# Residue-level determinants of a nanobody interface on a ketosteroid isomerase-like protein

## The target and its site

The target is a ketosteroid isomerase-like protein from Sphingomonadaceae; the sequence below may be one domain of it. Proteins of this family share a small fold in which a curved sheet and helices enclose a pocket.

Target sequence: MPNLATIETLGERFAAALGAGDIAALDALFAPDFEVWYNFSDATLDRKQALTFFQSYFTAVQVRFRNVRRLPTPDGWVQQHRVDARGADGFRIDNLPAIIVFTLRDDRIARIEEYLDSAQTGGFDASTMTAG

The binder is a nanobody, a single antibody domain that makes contact mainly through three loops, CDR1 to CDR3. Both chains are numbered sequentially, so binder positions do not follow antibody numbering schemes.

Starting nanobody sequence: QVQLVESVGGLVQPGDSLRLSCAASGPFAVIAASAWFRQVPGKEREFVSHIDIFGDIKYADSVEGRFTISRDSAKRTVYLQMNTLAPEDTAAYYCAAANFPIGNPRNPRFYSSWGQGTLVTVSS

Modelled complex:
Amino acid sequence: MPNLATIETLGERFAAALGAGDIAALDALFAPDFEVWYNFSDATLDRKQALTFFQSYFTAVQVRFRNVRRLPTPDGWVQQHRVDARGADGFRIDNLPAIIVFTLRDDRIARIEEYLDSAQTGGFDASTMTAG
Amino acid sequence: QVQLVESVGGLVQPGDSLRLSCAASGPFAVIAASAWFRQVPGKEREFVSHIDIFGDIKYADSVEGRFTISRDSAKRTVYLQMNTLAPEDTAAYYCAAANFPIGNPRNPRFYSSWGQGTLVTVSS
Repeated sequence: MPNLATIETLGERFAAALGAGDIAALDALFAPDFEVWYNFSDATLDRKQALTFFQSYFTAVQVRFRNVRRLPTPDGWVQQHRVDARGADGFRIDNLPAIIVFTLRDDRIARIEEYLDSAQTGGFDASTMTAG
Repeated sequence: QVQLVESVGGLVQPGDSLRLSCAASGPFAVIAASAWFRQVPGKEREFVSHIDIFGDIKYADSVEGRFTISRDSAKRTVYLQMNTLAPEDTAAYYCAAANFPIGNPRNPRFYSSWGQGTLVTVSS
């Protein structure tokens, strides 16, 4: 089980990198076989796909986590938080509740599993994604 | 909300070329995939072409080799170059956009935003 200081350090670095759109900093946090899964699509992005999508999204959209609660697990942590987001042309997300399950390997993030209501994201339509 | 607007289509002769564009405007985070579909009145909307942020490109068999999809991210615009047009290409052409990059690109339900359509007529 990872210790609380490791969890807090990785969680803070992850949030800071997202908020800054710093894809190189995100890449440095990820294990070589990193992948991410989203509940609304039931889709997994491999490391290359994930970094490409993160480059597109988080350089266009500034994200901030609020009300962060981190709950240790045997191989990582579960993070509860609220998401605020801002982007061009008035794009915004306000106070979106989300859960992320982080899985660690060798003190790097090996897997992210994100749960949220895609209707509140301004465009991730779960019905269109699960049908494909 | 994101708006997709196709360029004006046209009436052309068999063998001609035509280039369609689709410009996105309004508040959105990302266009992860773009596509063209077409529809003949009284028939179902049919897949034409797809391009995504991974650089993956797909075409319907009926247009492969004749049509080319491309994207200019800086201009928020996707294009469809249609060469060697034939009467069977006559249809309303619709652009579509998805905000998440994984799904079935041939399924209209994958796309969250649609243009109003533009008519292309190839004389017989």

The site combines a helix (Gln49 to Ala60), strand residues including Asp42, Leu45 and Phe91, and a loop around Phe124. Much of it is greasy and aromatic, with acidic residues at Asp42, Asp89 and Asp125. In the starting model, binder Phe100 sat among target residues including Leu45, Phe53 and Phe124, and binder Arg76 formed a salt bridge with target Asp89.

No experiment stands behind the comparisons here: the structures were modelled, and every verdict on binding comes from computed scoring of the interface.

## The base of CDR3 and the tip of CDR1

The first variant carried A98V, at the start of CDR3. Ala98 had no steady contact with the target. The variant was predicted to bind better than the starting design and became the incumbent. Val98 itself only grazed target Phe124, but the pose shifted: binder Val2 gained a backbone-to-backbone hydrogen bond with Gly123 and packed against it, while Gln1 reached Asp125. Some contacts from Val30, Ile53 and Asn99 were lost. The gain probably owed more to the newly engaged N-terminus than to Val98's own slight touch.

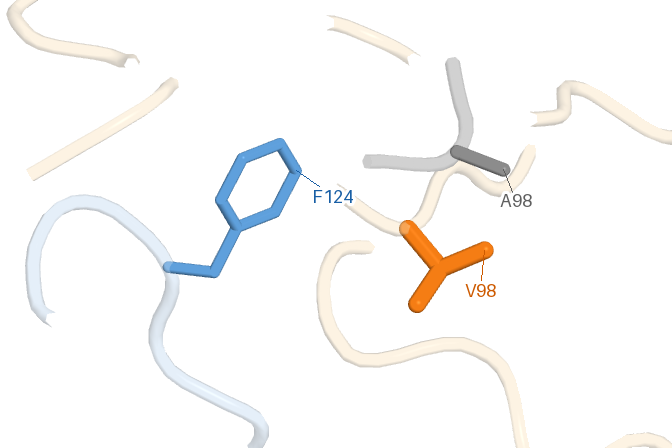
Close-up of A98V, with the old side chain in gray, the new one in orange and target Phe124 in blue. Here and below, any dashes link polar atoms that lie close in one sampled model; the text counts only contacts that most of the models share.

V30Y was tried next, in CDR1, where Val30 packed against target Tyr57. This variant came out far behind the incumbent in the prediction, and the swap was dropped. Tyr30 did touch more of the helix, packing on Phe53, Ser56 and Tyr57, yet the pose shifted and the contacts of Gln1 and Val2 disappeared. Tyrosine's greater bulk may have been hard to fit here without disturbing the rest of the interface.

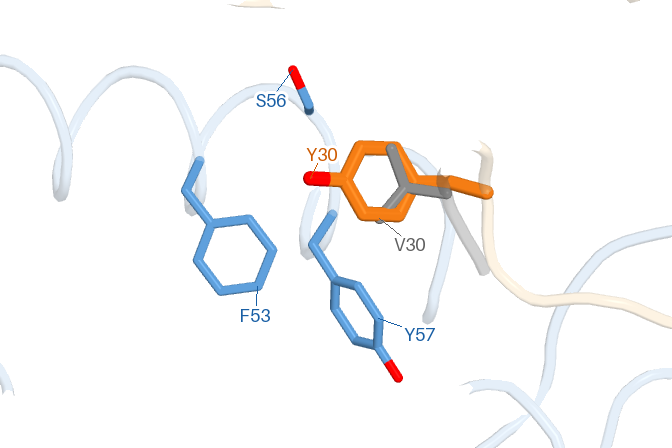
Close-up of V30Y beside target residues Phe53, Ser56 and Tyr57.

F28W+N99Y changed CDR1 and CDR3 together. Phe28 had brushed target Phe91 and Phe124, and Asn99 had packed on Phe124. The pair was predicted to bind worse, so the incumbent stood. Trp28 lost steady contact, Tyr99 packed on Phe91 instead, and the N-terminal contacts were again gone. Two larger aromatic side chains may have crowded the site, but the pair does not show which swap did the harm.

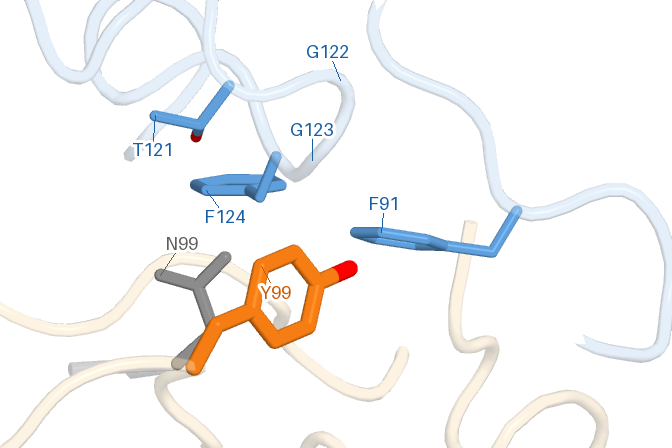
Close-up of N99Y, with target residues Phe91, Thr121, Gly122, Gly123 and Phe124.

## Loop glycines, the CDR2 tip and the middle of CDR3

G26N+G103F replaced two glycines. Gly26, in CDR1, grazed target Asp89; Gly103, in CDR3, shared a backbone-to-backbone hydrogen bond with Ser41. The variant came out far behind in the prediction and was not kept. The model gave no placement firm enough for its new contacts to be read. Side chains larger than glycine's may have disturbed either loop, and the two effects cannot be separated.

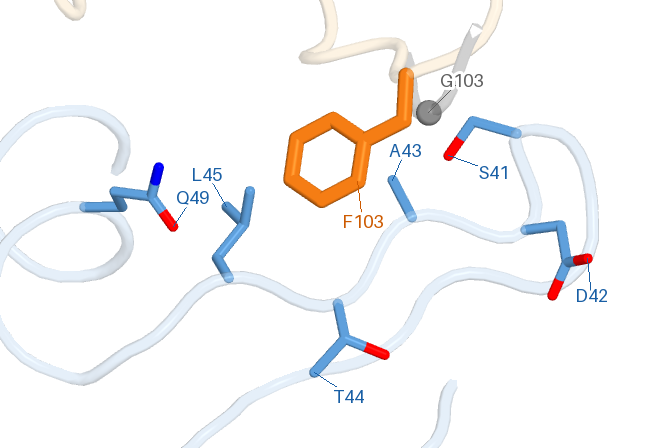
Close-up of G103F, with target residues Ser41, Asp42, Ala43, Thr44, Leu45 and Gln49.

V30I+F110D returned to position 30 and added a change late in CDR3. Val30 still packed on target Tyr57, and Phe110 packed on Ser41. This pair was predicted to bind better, and both swaps were carried forward. Ile30 packed on Phe53, Ser56 and Tyr57, while Asp110 had no steady contact. Pro101 gained Tyr38, and Gln1 lost Asp125. Isoleucine's slightly larger greasy side chain plausibly suited the aromatic patch, though the share due to F110D is unknown.

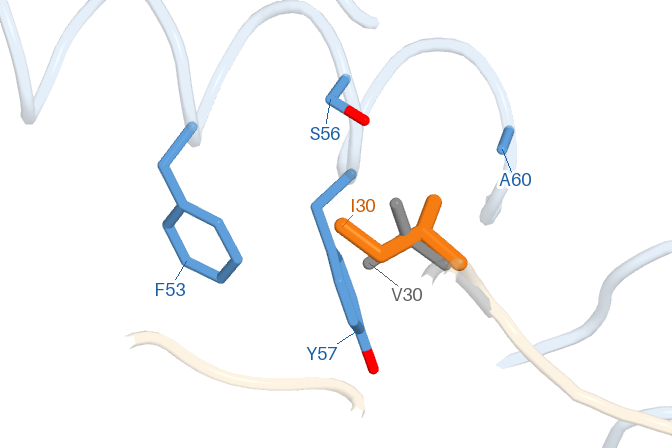
Close-up of V30I beside target residues Phe53, Ser56, Tyr57 and Ala60.

I53P+P108I removed one proline and introduced another. Ile53, in CDR2, packed on target Phe53; Pro108, in CDR3, only grazed Met129. The variant was predicted to bind far worse, leaving the incumbent in place. Its pose was too uncertain to yield contacts. Proline restricts the backbone and is smaller than isoleucine, so I53P may have cost both loop shape and greasy contact, but P108I could also have contributed.

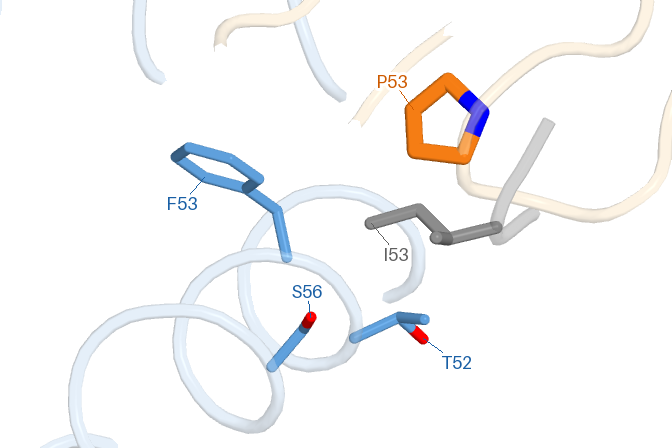
Close-up of I53P, with target residues Thr52, Phe53 and Ser56.

I30Y+P101T altered two residues that both packed on target Phe53. Ile30 also covered Ser56 and Tyr57, while Pro101 touched Tyr38 and Leu45 and made a hydrogen bond to Ser41 through its backbone. The prediction put this variant far behind, and neither swap was retained. Once more the modelled placement could not be trusted. Both new side chains are more polar than those they replaced, a likely handicap against a greasy surface, but the blame cannot be divided.

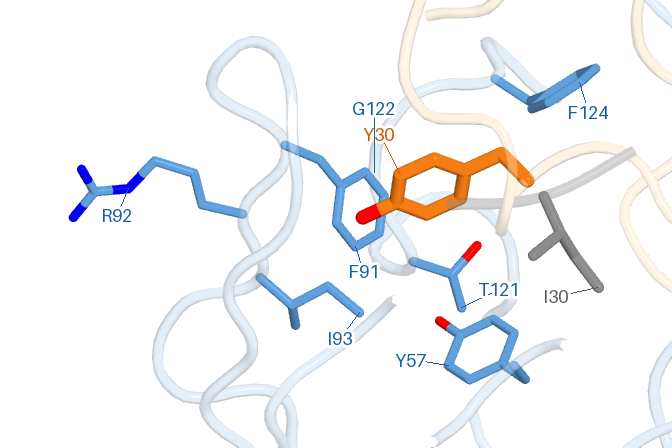
Close-up of I30Y laid onto the earlier design's pose, with target residues including Tyr57, Phe91, Arg92 and Phe124.

## The CDR3 stretch along Ser41 to Leu45, and its flank

S112D lay near the end of CDR3, where Ser112 packed on target Phe124. The variant came out behind in the prediction, and serine was kept. Asp112 still packed on Phe124, but Val2 lost its contacts with Gly123 and Phe124, and Asn99 also came away from Phe124. A negative charge against an aromatic ring is a plausible cost.

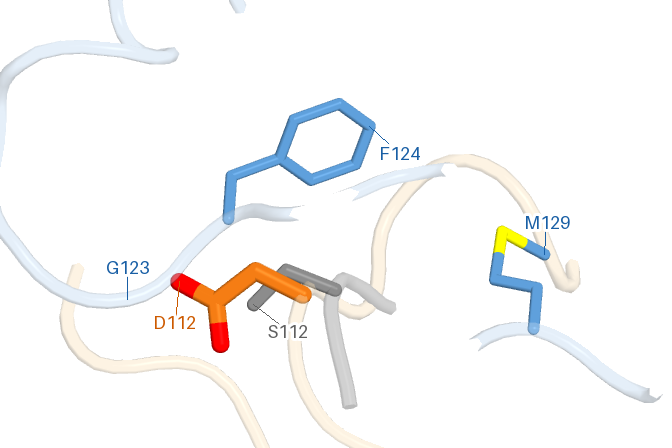
Close-up of S112D, with target residues Gly123, Phe124 and Met129.

G103K put a long, positively charged side chain where Gly103 had only grazed target Ser41 and Ala43. It was predicted to bind better and joined the incumbent. Lys103 packed on Asp42 and formed a salt bridge with it, at the price of Pro101's contact with Tyr38. The attraction between opposite charges is the likeliest reason.

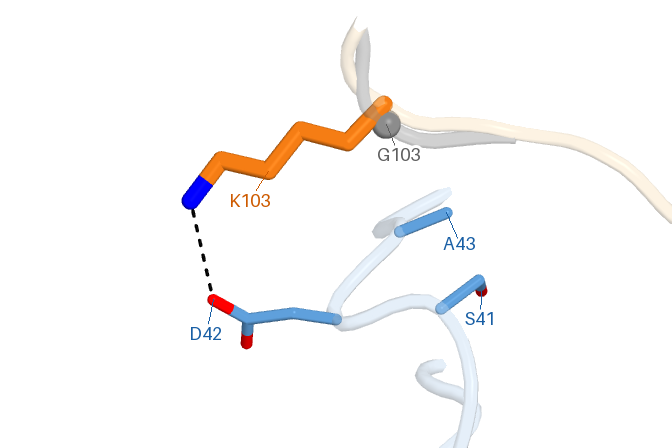
Close-up of G103K, with target residues Ser41, Asp42 and Ala43.

P101L tested position 101 alone. Pro101 packed on target Leu45 and Phe53, and its backbone made a hydrogen bond to Ser41. The swap was predicted to bind far worse and went no further. Leu101 kept both packing contacts and added Tyr38, but the bond to Ser41 was lost, as were Val2's contacts with Gly123 and Phe124. Greasy contact alone evidently did not make up for those losses in the prediction.

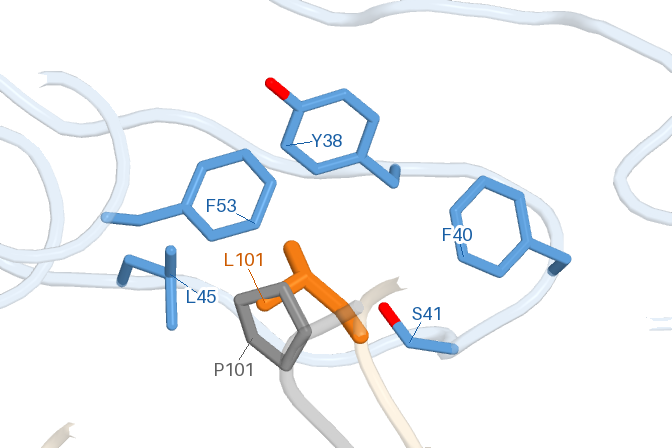
Close-up of P101L, with target residues Tyr38, Phe40, Ser41, Leu45 and Phe53.

## CDR1 and the outer parts of CDR3

F28Q+I30Y changed two CDR1 residues: Phe28 packed on target Phe124, and Ile30 on Phe53, Ser56 and Tyr57. In the prediction the pair fell far behind, and the incumbent was unchanged. Gln28 merely skimmed Ala88 and Phe91. Tyr30 kept isoleucine's contacts and gained a hydrogen bond to Ser56, while Val2's contacts vanished. Polar glutamine is a poor substitute for phenylalanine beside an aromatic ring, although either swap could have been responsible.

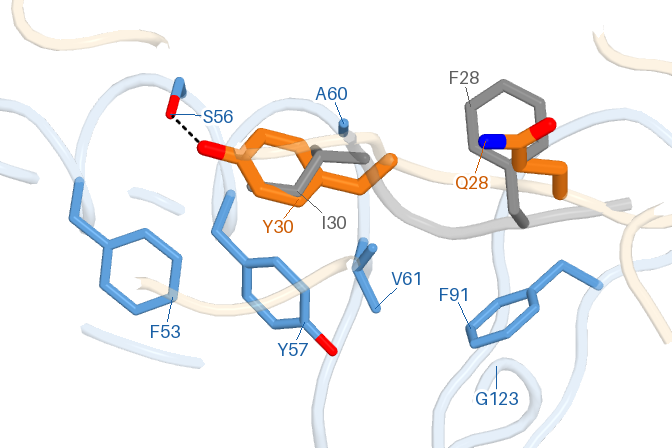
Close-up of F28Q+I30Y, with target residues including Phe53, Ser56, Tyr57 and Phe91.

R109K exchanged one positively charged residue for another in CDR3, at a position with no steady target contact. The prediction found essentially no difference, and arginine stayed. Lys109 made no steady contact either, which fits a conservative swap away from the interface.

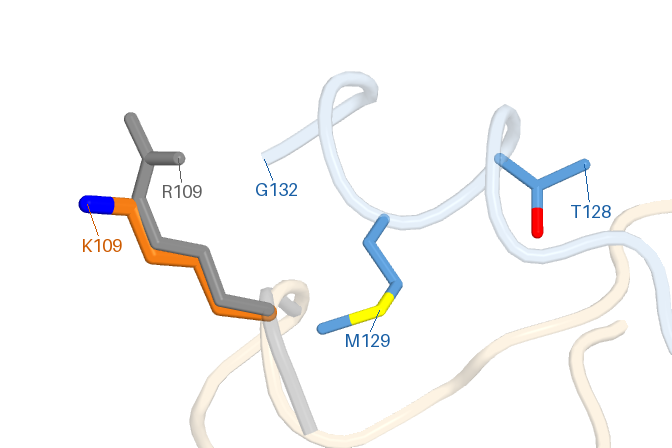
Close-up of R109K, with target residues Thr128, Met129 and Gly132.

P27K+I31P changed both sides of the CDR1 tip. Pro27 packed on target Asp89 and Phe91, while Ile31 just grazed Phe124. The variant was predicted to bind far worse and was set aside. Lys27 packed on Gly90 but formed no salt bridge with Asp89, and Pro31 had no steady contact. Ala32 gained Phe53 and Pro101 gained Tyr38, but Ile30 lost Phe53, and Val2 lost its bond to Gly123 and its packing on Phe124. Proline's rigidity at position 31 may have disturbed the loop, but P27K was not tested alone.

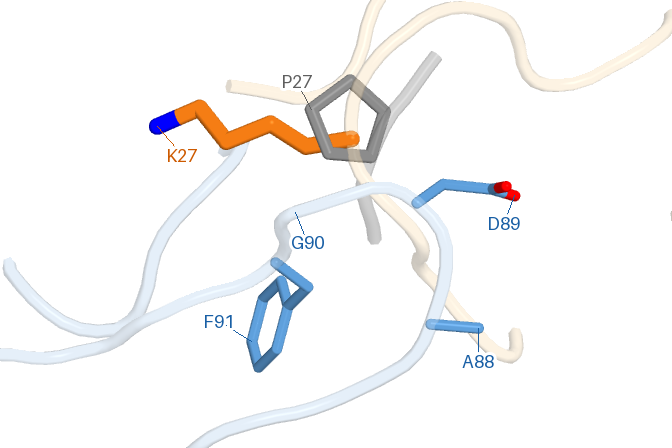
Close-up of P27K, with target residues Ala88, Asp89, Gly90 and Phe91.

P27S tested a small polar residue at the same position, again replacing proline's packing on target Asp89 and Phe91. It came out level with the incumbent in the prediction, which therefore stayed as it was. The Ser27 side chain made hydrogen bonds to the backbone of Asp89 and Phe91, while Val2's packing on Gly123 and Arg45's on Met129 were lost. The new polar contacts may simply have offset the lost packing.

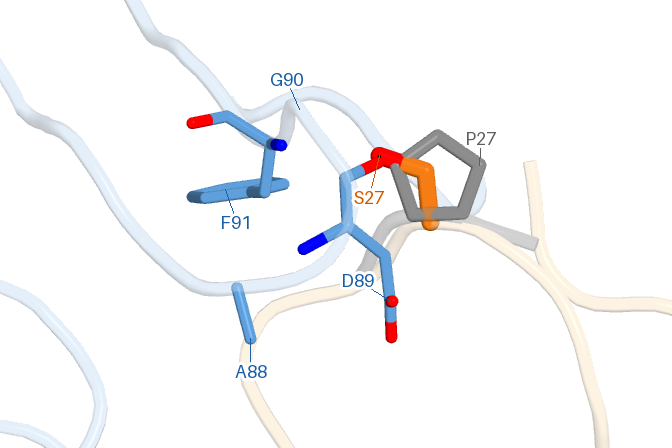
Close-up of P27S, with target residues Ala88, Asp89, Gly90 and Phe91.

I30L+N99Y paired a subtle change in CDR1 with a bulky one in CDR3. Ile30 packed on target Phe53, Ser56 and Tyr57; Asn99 made a hydrogen bond to Thr121 and packed on Phe124. The variant was predicted to bind worse, and neither swap was adopted. Leu30 kept all of isoleucine's contacts, but Tyr99 only skimmed Phe53, and contacts from Val2 and Phe28 were lost. Losing asparagine's polar contact is a plausible cause, though I30L was not isolated.

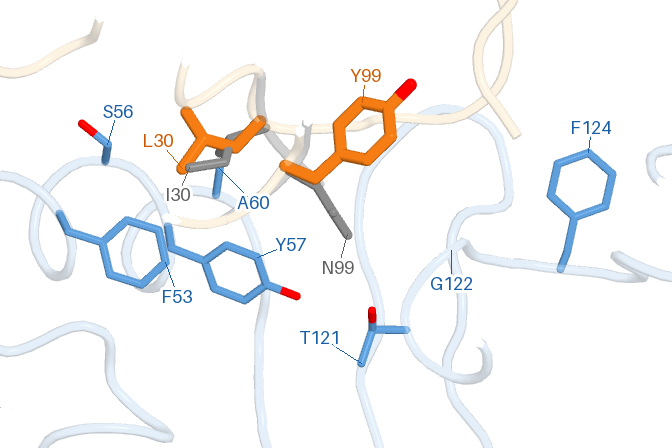
Close-up of I30L+N99Y, with target residues including Phe53, Ser56, Tyr57, Thr121 and Phe124.

## The final design

The best design overall was the incumbent carrying A98V, V30I, F110D and G103K. It was predicted to bind far better than the starting nanobody, with a confidently modelled interface.

Final nanobody sequence: QVQLVESVGGLVQPGDSLRLSCAASGPFAIIAASAWFRQVPGKEREFVSHIDIFGDIKYADSVEGRFTISRDSAKRTVYLQMNTLAPEDTAAYYCAAVNFPIKNPRNPRDYSSWGQGTLVTVSS

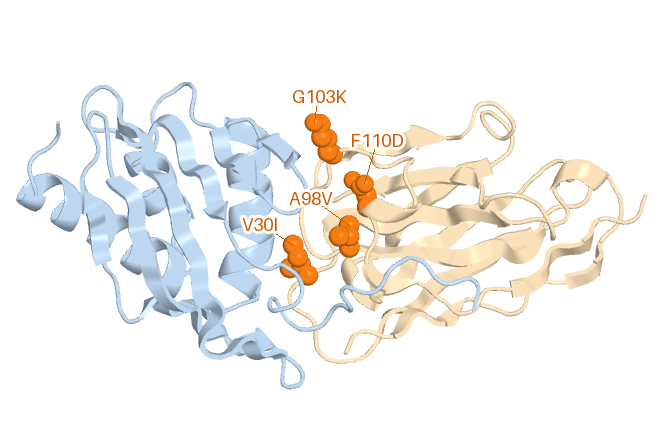
The whole final complex, with the target in pale blue, the binder in pale orange and the side chains that differ from the start as orange spheres.

## What this target wants from a binder

The predictions favor a compact, greasy side chain at position 30, against target Phe53, Ser56 and Tyr57. Isoleucine was in the better-ranked pair; tyrosine fared badly alone and in both its pairings, even with a hydrogen bond to Ser56. Leucine remains unresolved.

At position 101 they favor proline, which combines packing on Leu45 and Phe53 with a backbone hydrogen bond to Ser41. At position 103 they favor a positive charge to meet Asp42; phenylalanine there was tested only alongside another change.

Around Phe124, they favor keeping Phe28, Asn99 and uncharged Ser112, though positions 28 and 99 were changed only in pairs. Position 27 appears to tolerate proline or serine, while lysine remains unresolved. Ile53 is best left alone, with the caution that its proline swap was also paired.

The N-terminus deserves attention too. Val2's backbone bond to Gly123 was missing from every worse-ranked variant whose pose could be read, which is an association rather than proof of cause. The predictions therefore advise against bulky, polar or rigid swaps that might unsettle this arrangement, even when the new side chain finds contacts of its own.